Single substitutions in a minibinder against a Streptomyces recombinase family protein

The target is a recombinase family protein from Streptomyces, and the sequence used here may be one domain of it. Its binding site is mostly helical, with a few loop residues, and mixes many arginines with nonpolar side chains.

Target sequence: MSLILDVTSSVDKQSLLARRSAPASSGAAASGSRPGSAERSRQLRDLRLSILRSLTTGVPGQPRVGLYVLVKDNSSAGERRAVALACAGRAGFEVAETYVDDTWRSDPVSRFALARAYAALRRRDIHGLVVASQVDISPIDSVYEQELRRLWAAGGFLDLALDETRL

Starting design, an 88-residue minibinder: MSEKELMLSVLREIKKGASKEAKPKLEEIIKAVEQPEPKVDKKVVRELKKLAEKNEDMIENFLDNVKFQYEFGGLGDSKLYRQFLDAL

Structure prediction before any mutation:
């Protein structure tokens, strides 16, 4: 109750509402005009880090996280998991579970393991996800940004071993 | 891809892994959304919401995303998304 009310009254809520007022098009990031790629990557990193800080600053104890891995056709989940695990260790996060999806191109909303991760967020079993890089969520910037905001709405943050500017 | 086409794509993926009880309800919703003027049955949406089957996470995640897209994702004017929200 109080977490949802705090989000609805905070500056973070105003940021989400600003997103609502812009033209909503499923193809905007894929085909539309966009800022230069370096600037966009910095904007995405700044958004992700602001969410992460807002959810971890002043909170007692170590956040619990899930590791999330999106496996391509010929990729090894183990290598990407190890990278995410190391990132969680550096951040001081406790790792609860690893979530693996092997569908590279599916919309995040249709991914089974990601849906289980959201269920764990709703139960407060985890407080965020750690991935190797942006592409484990989506290589499409607009889809990735929406997923950051959807995680935030669920009370969860995202951390990356390799941030959006180092692709 | 339109909001309708994206929703259908997601619903069809969810149906592939859905329980025996959820599949016919998802099929009914998919057929309704496929219409030129979608008319989604609110009772079916509520029944899906209440199902406690092995695909509950995917259905719950879909419905949560509908709320998110309507409230924050720029689909606040979508009659299609509104029909789902009216059931929730």
């Amino acid at each position: 109750m109080s977490l949802i009310l705090d989000v609805t009254s905070s500056v973070d809520k105003q940021s989400l509402l600003a997103r609502r007022s812009a033209p909503a098009s499923s193809g905007a990031a894929a085909s539309g005009s966009r800022p230069g790629s370096a600037e966009r990557s910095r904007q995405l990193r700044d958004l992700r880090l602001s969410i992460l800080r807002s959810l971890t600053t002043g909170v007692p104890g170590q956040p619990r996280v899930g590791l999330y891995v999106l496996v391509k056709d010929n990729s090894s989940a183990g290598e990407r998991r190890a990278v995410a695990l190391a990132c969680a260790g550096r951040a001081g996060f406790e790792v609860a579970e690893t979530y693996v999806d092997d569908t590279w191109r599916s919309d995040p909303v249709s991914r089974f393991a990601l849906a289980r991760a959201y269920a764990a967020l709703r139960r407060r079993d985890i407080h965020g996800l750690v991935v190797a890089s942006q592409v484990d969520i989506s290589p499409i910037d607009s889809v990735y940004e929406q997923e950051l905001r959807r995680l935030w709405a669920a009370g969860g943050f995202l951390d990356l071993a390799l941030d959006e500017t180092r692709l | 891809m339109s909001e309708k086409e994206l929703m259908l794509s997601v619903l069809r993926e969810i149906k592939k892994g859905a329980s025996k009880e959820a599949k016919p309800k998802l099929e009914e919703i998919i057929k309704a959304v496929e219409q030129p003027e979608p008319k989604v049955d609110k009772k079916v949406v509520r029944e899906l919401k209440k199902l406690a089957e092995k695909n509950e996470d995917m259905i719950e995640n879909f419905l949560d995303n509908v709320k998110f897209q309507y409230e924050f994702g720029g689909l606040g004017d979508s009659k299609l998304y509104r029909q789902f929200l009216d059931a929730l």

The binder initially meets the target through Val10 and Glu13 of helix 1 and a stretch of helix 4 from Asp57 to Phe72. All structures and binding effects are computed, not measured, and may be mistaken. Each step makes one substitution in the template, the best design so far, and is judged against it.

Step 1. G74A is predicted to be strongly deleterious. Binder Gly74 lies in a loop and only grazes target Arg20, yet with alanine there the binder cannot be placed reliably. The contacts do not explain this, though the loop may need a backbone shape that favors glycine.

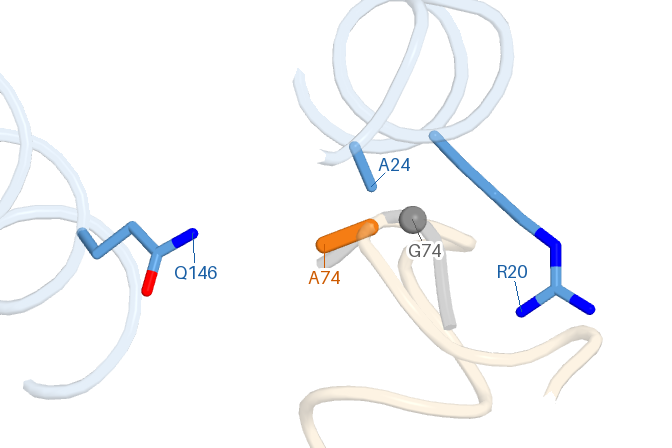
G74A overlaid on the template's pose near target Arg20, Ala24 and Gln146, with the old residue in gray, the new in orange and target residues in blue. In every panel, a dashed line is a polar contact in that particular model; the text goes by what most predictions agree on, which may be fewer bonds.

Step 2. The E13I variant is expected to be a stronger binder and becomes the template. In helix 1, Glu13 rests against target Ser110, while isoleucine also reaches target Phe112. The added nonpolar contact probably outweighs the loss of a hydrogen bond from binder Asn61 to the backbone of target Val109.

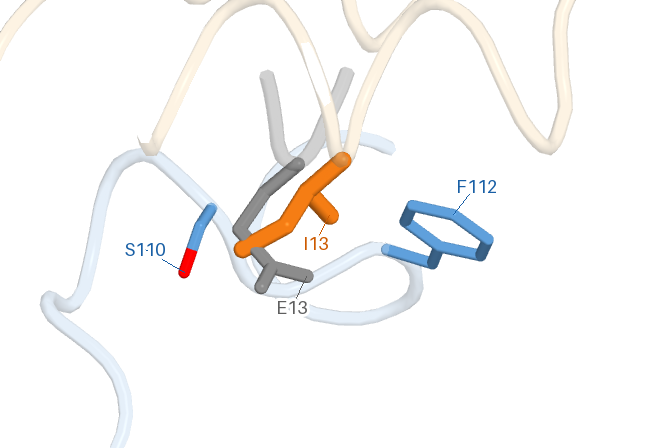
E13I beside target Ser110 and Phe112.

Step 3. Q69N gives a much poorer predicted binder. The shorter amide in helix 4 still hydrogen-bonds to target Gln146, but the binder shifts. Its Lys16 gains contact with target Ser110, while its Val10, Met58 and Phe72 lose target Val109, Arg111 and Leu17, respectively. Keeping the bond with less reach may pull the rest of the interface out of place.

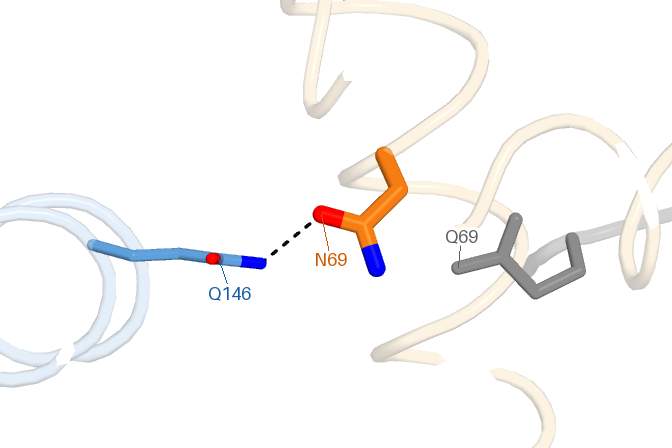
Q69N and target Gln146, with the template overlaid on the new pose.

Step 4. With E60S, the design is expected to be a far weaker binder. Glu60 in helix 4 lies against target Arg122 and forms a salt bridge with it, whereas the serine variant has no dependable modelled placement. Serine's small size or low helix propensity could matter as much as the lost charge.

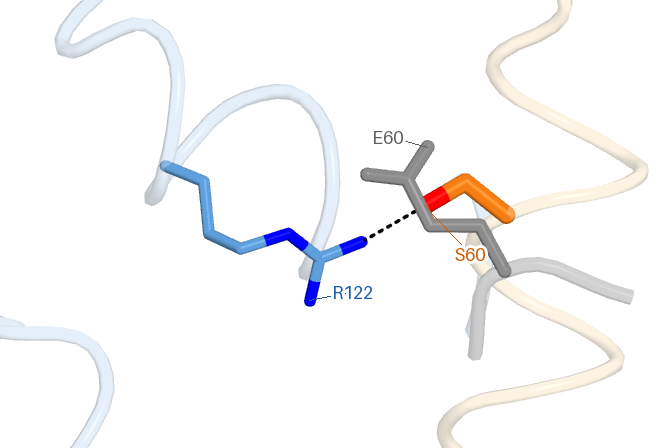
E60S beside target Arg122.

Step 5. N61E is predicted to be highly deleterious. Asn61 in helix 4 touches target Ala115 and hydrogen-bonds to target Arg150, and glutamate leaves the binding geometry uncertain. Despite the nearby arginines, a longer, charged side chain apparently fits poorly here.

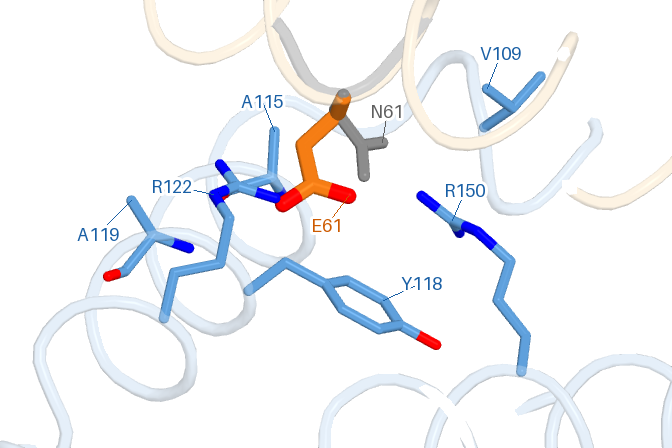
N61E overlaid on the template's pose among target Val109, Ala115, Arg122 and Arg150.

Step 6. M58F makes a much poorer predicted binder. Met58 in helix 4 nestles against target Ser110, Arg111, Phe112 and Ala115, but no convincing complex emerges with phenylalanine. The rigid ring may be too bulky for a space that flexible methionine can occupy.

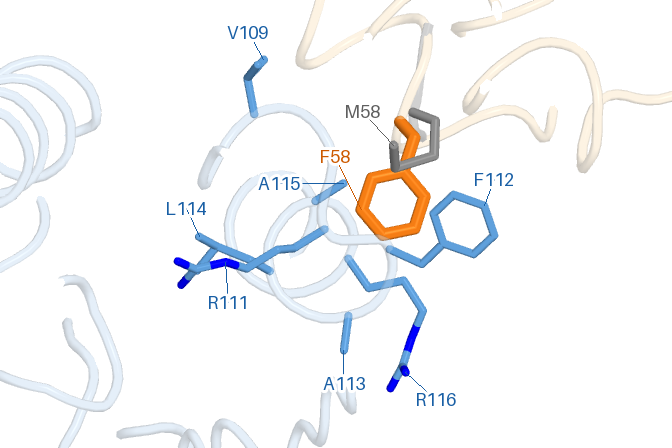
M58F overlaid on the template's pose near target Arg111, Phe112 and Ala115.

Step 7. The N65I variant is expected to be a much weaker binder. Asn65 in helix 4 contacts target Val109 and Arg150, while the isoleucine variant cannot be positioned with confidence. A branched, nonpolar side chain may crowd this spot or make a poor neighbor for the arginine's charge.

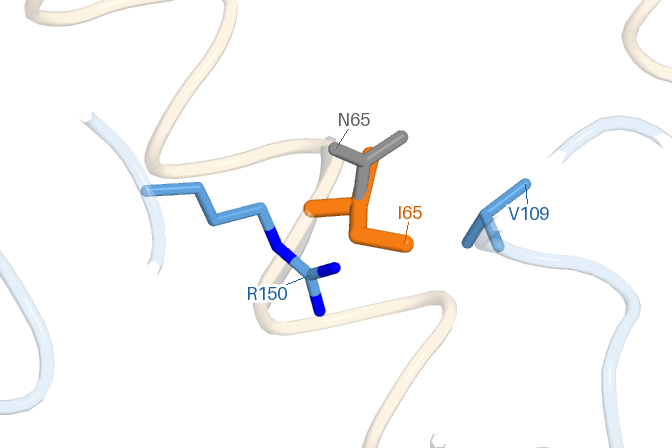
N65I overlaid on the template's pose beside target Val109 and Arg150.

Step 8. D64E is predicted to be severely deleterious. Asp64 in helix 4 forms a salt bridge with target Arg122, and with glutamate the complex is poorly defined. Since the charge is unchanged, the extra methylene probably spoils the geometry.

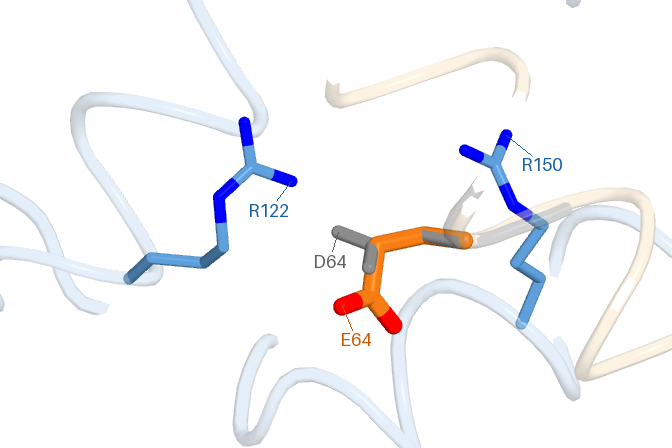
D64E overlaid on the template's pose near target Arg122 and Arg150.

Step 9. N61P yields a far poorer predicted binder. The asparagine that meets target Ala115 and Arg150 is gone, and no reliable arrangement is found. Proline cannot supply the side-chain hydrogen bond and may also distort helix 4.

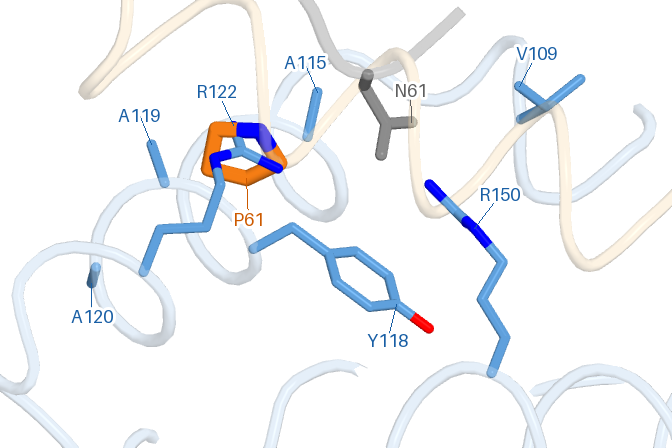
N61P overlaid on the template's pose among target Val109, Ala115, Tyr118 and Arg150.

Step 10. V10R is predicted to be strongly beneficial and joins Ile13 in the template. Val10 in helix 1 contacts target Val109; arginine keeps that contact and extends to target Asp107, forming a salt bridge. The hydrogen bond from binder Asn61 to the target's Val109 backbone also returns. Arginine seems to suit both neighbors, with an aliphatic stem for the valine and a positive tip for the aspartate.

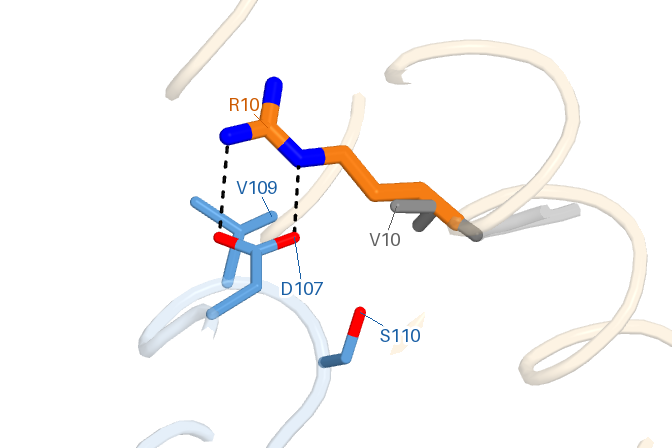
V10R beside target Asp107, Val109 and Ser110.

Step 11. M58P is predicted to be about neutral, and the template keeps methionine. The binder shifts, and proline retains contact with target Phe112 and Ala115 but not Ser110 or Arg111. Set beside M58F, which was tested in an earlier template, this suggests that the position accepts a compact nonpolar residue more readily than a bulky one.

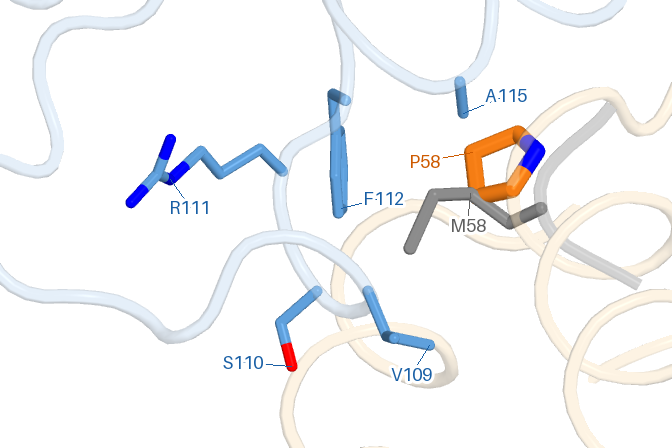
M58P near target Ser110, Arg111, Phe112 and Ala115.

Step 12. After R10M, the design is expected to be a far weaker binder. Methionine cannot reproduce arginine's salt bridge to target Asp107, and the binder's placement becomes uncertain. This points to charge rather than length as arginine's advantage, although it does not explain why uncharged valine supported a defined complex.

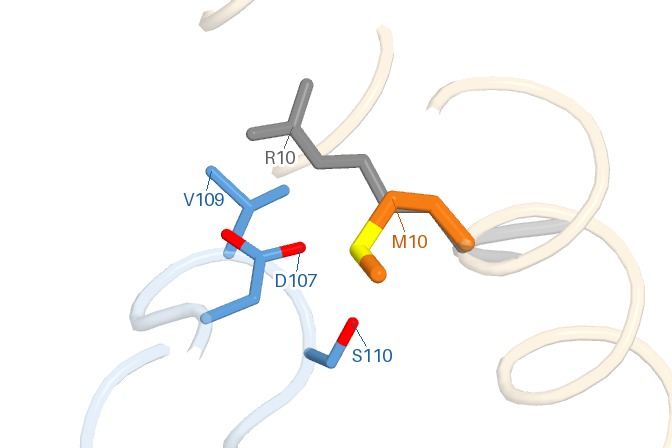
R10M overlaid on the template's pose near target Asp107, Val109 and Ser110.

Step 13. Q69L gives a comparable predicted binder and is not carried forward. The hydrogen bond to target Gln146 gives way to a glancing contact, and the binder moves. That bond therefore appears dispensable in this template, and Q69N fared badly even while keeping it.

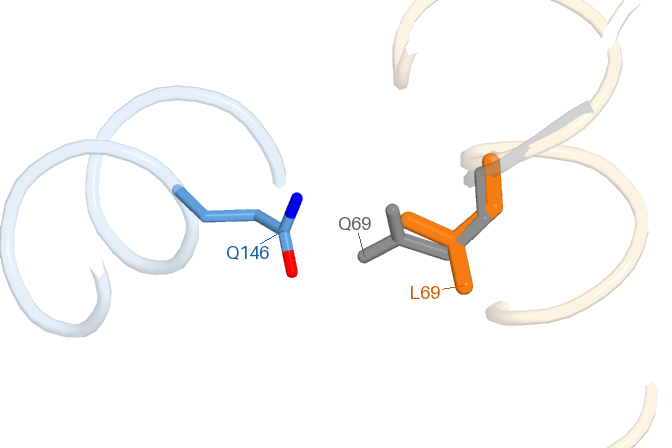
Q69L beside target Gln146.

Step 14. E60M produces a better predicted binder, which becomes the template. Binder Glu60 contacts target Leu3 and pairs with target Arg122, whereas methionine only brushes Arg122, so the contacts do not account for the gain. Glutamate and methionine both favor helices more than serine does, which could reconcile this result with E60S, although that variant lacked Arg10.

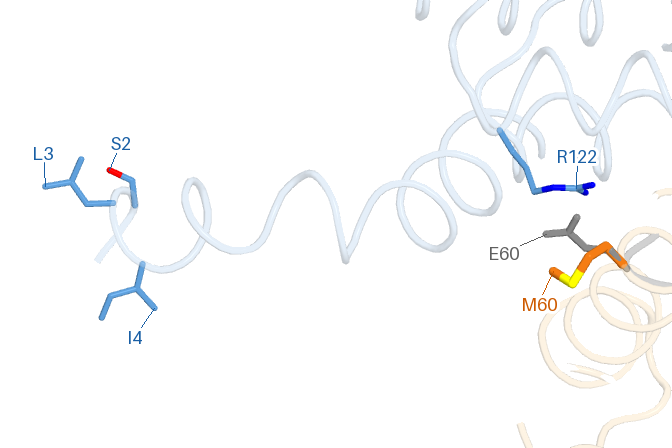
E60M near target Ser2, Leu3, Ile4 and Arg122.

Step 15. N61E, now in the template carrying Arg10, Ile13 and Met60, is again predicted to be strongly deleterious. Here binder Asn61 touches target Ala115 and hydrogen-bonds to target Arg150 and the Val109 backbone, while glutamate gives no trustworthy complex. An amide can both donate and accept hydrogen bonds, a role that a carboxylate probably cannot fill.

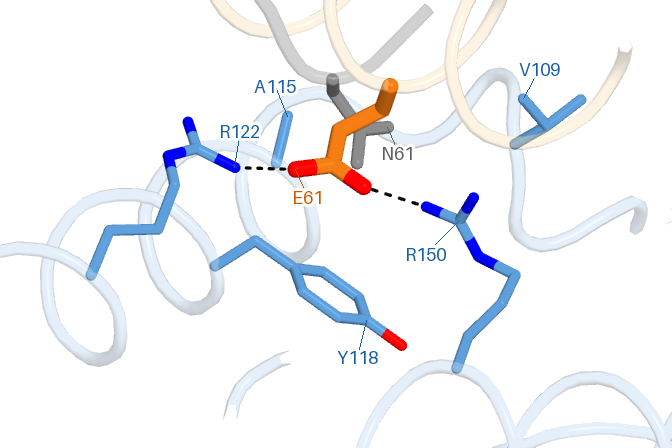
N61E among target Val109, Ala115, Tyr118, Arg122 and Arg150.

Step 16. The F62I variant is expected to be a weaker binder. Either residue at this helix 4 position makes only marginal contact with target Val109, but with isoleucine, binder Asp57 loses contact with target Ala115. The ring may help indirectly, by supporting the binder's own fold.

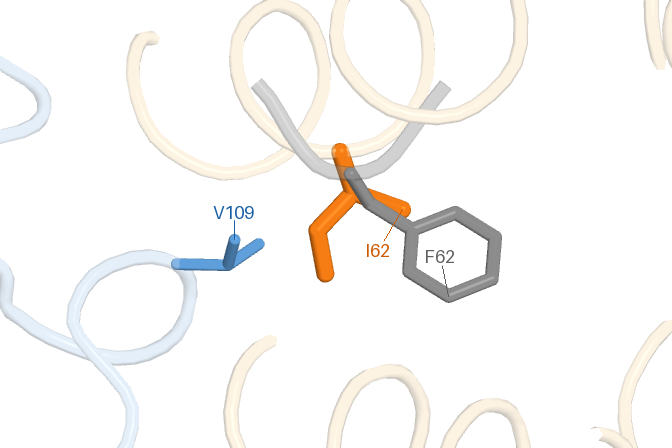
F62I beside target Val109.

The best design overall comes from step 14 and carries V10R, E13I and E60M. It is a far better predicted binder than the starting design, and its interface is modelled with confidence.

Final sequence: MSEKELMLSRLRIIKKGASKEAKPKLEEIIKAVEQPEPKVDKKVVRELKKLAEKNEDMIMNFLDNVKFQYEFGGLGDSKLYRQFLDAL

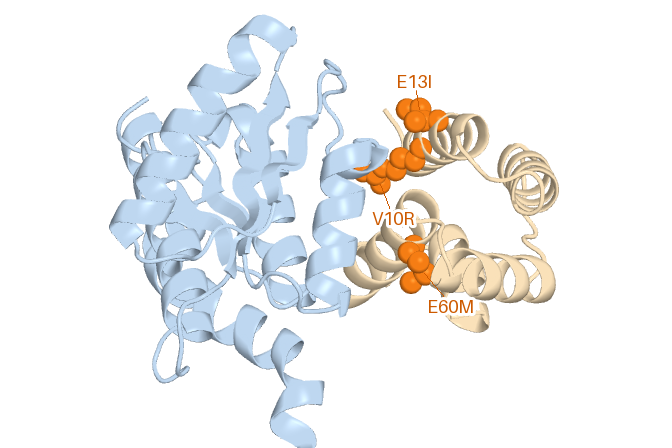
The whole final complex, with the target in pale blue, the binder in pale orange and the side chains introduced by V10R, E13I and E60M as orange spheres.

Against this target, the predictions favor a helix 1 with arginine at position 10, pairing with target Asp107 while lying against Val109, and a nonpolar residue such as isoleucine at 13, meeting target Arg105, Ser110 and Phe112. In the middle of helix 4 they favor short polar side chains: Asn61 for the target's Val109 backbone and Arg150, Asp64 for target Arg122, and Asn65 against target Val109 and Arg150. Binder Met58 supplies nonpolar contact around target Phe112 and Ala115. Binder Asp57, Phe68 and Phe72 also line the modelled interface but are not varied here.

Binder position 60 does better with methionine than with a salt-bridging glutamate, 58 tolerates proline, and 69 accepts glutamine or leucine. The predictions disfavor methionine at 10, phenylalanine at 58, serine at 60, glutamate or proline at 61, and isoleucine at 62 or 65. Chemical similarity is no safeguard, since D64E, Q69N and G74A each differ from the original by a single carbon and each carries a large predicted cost.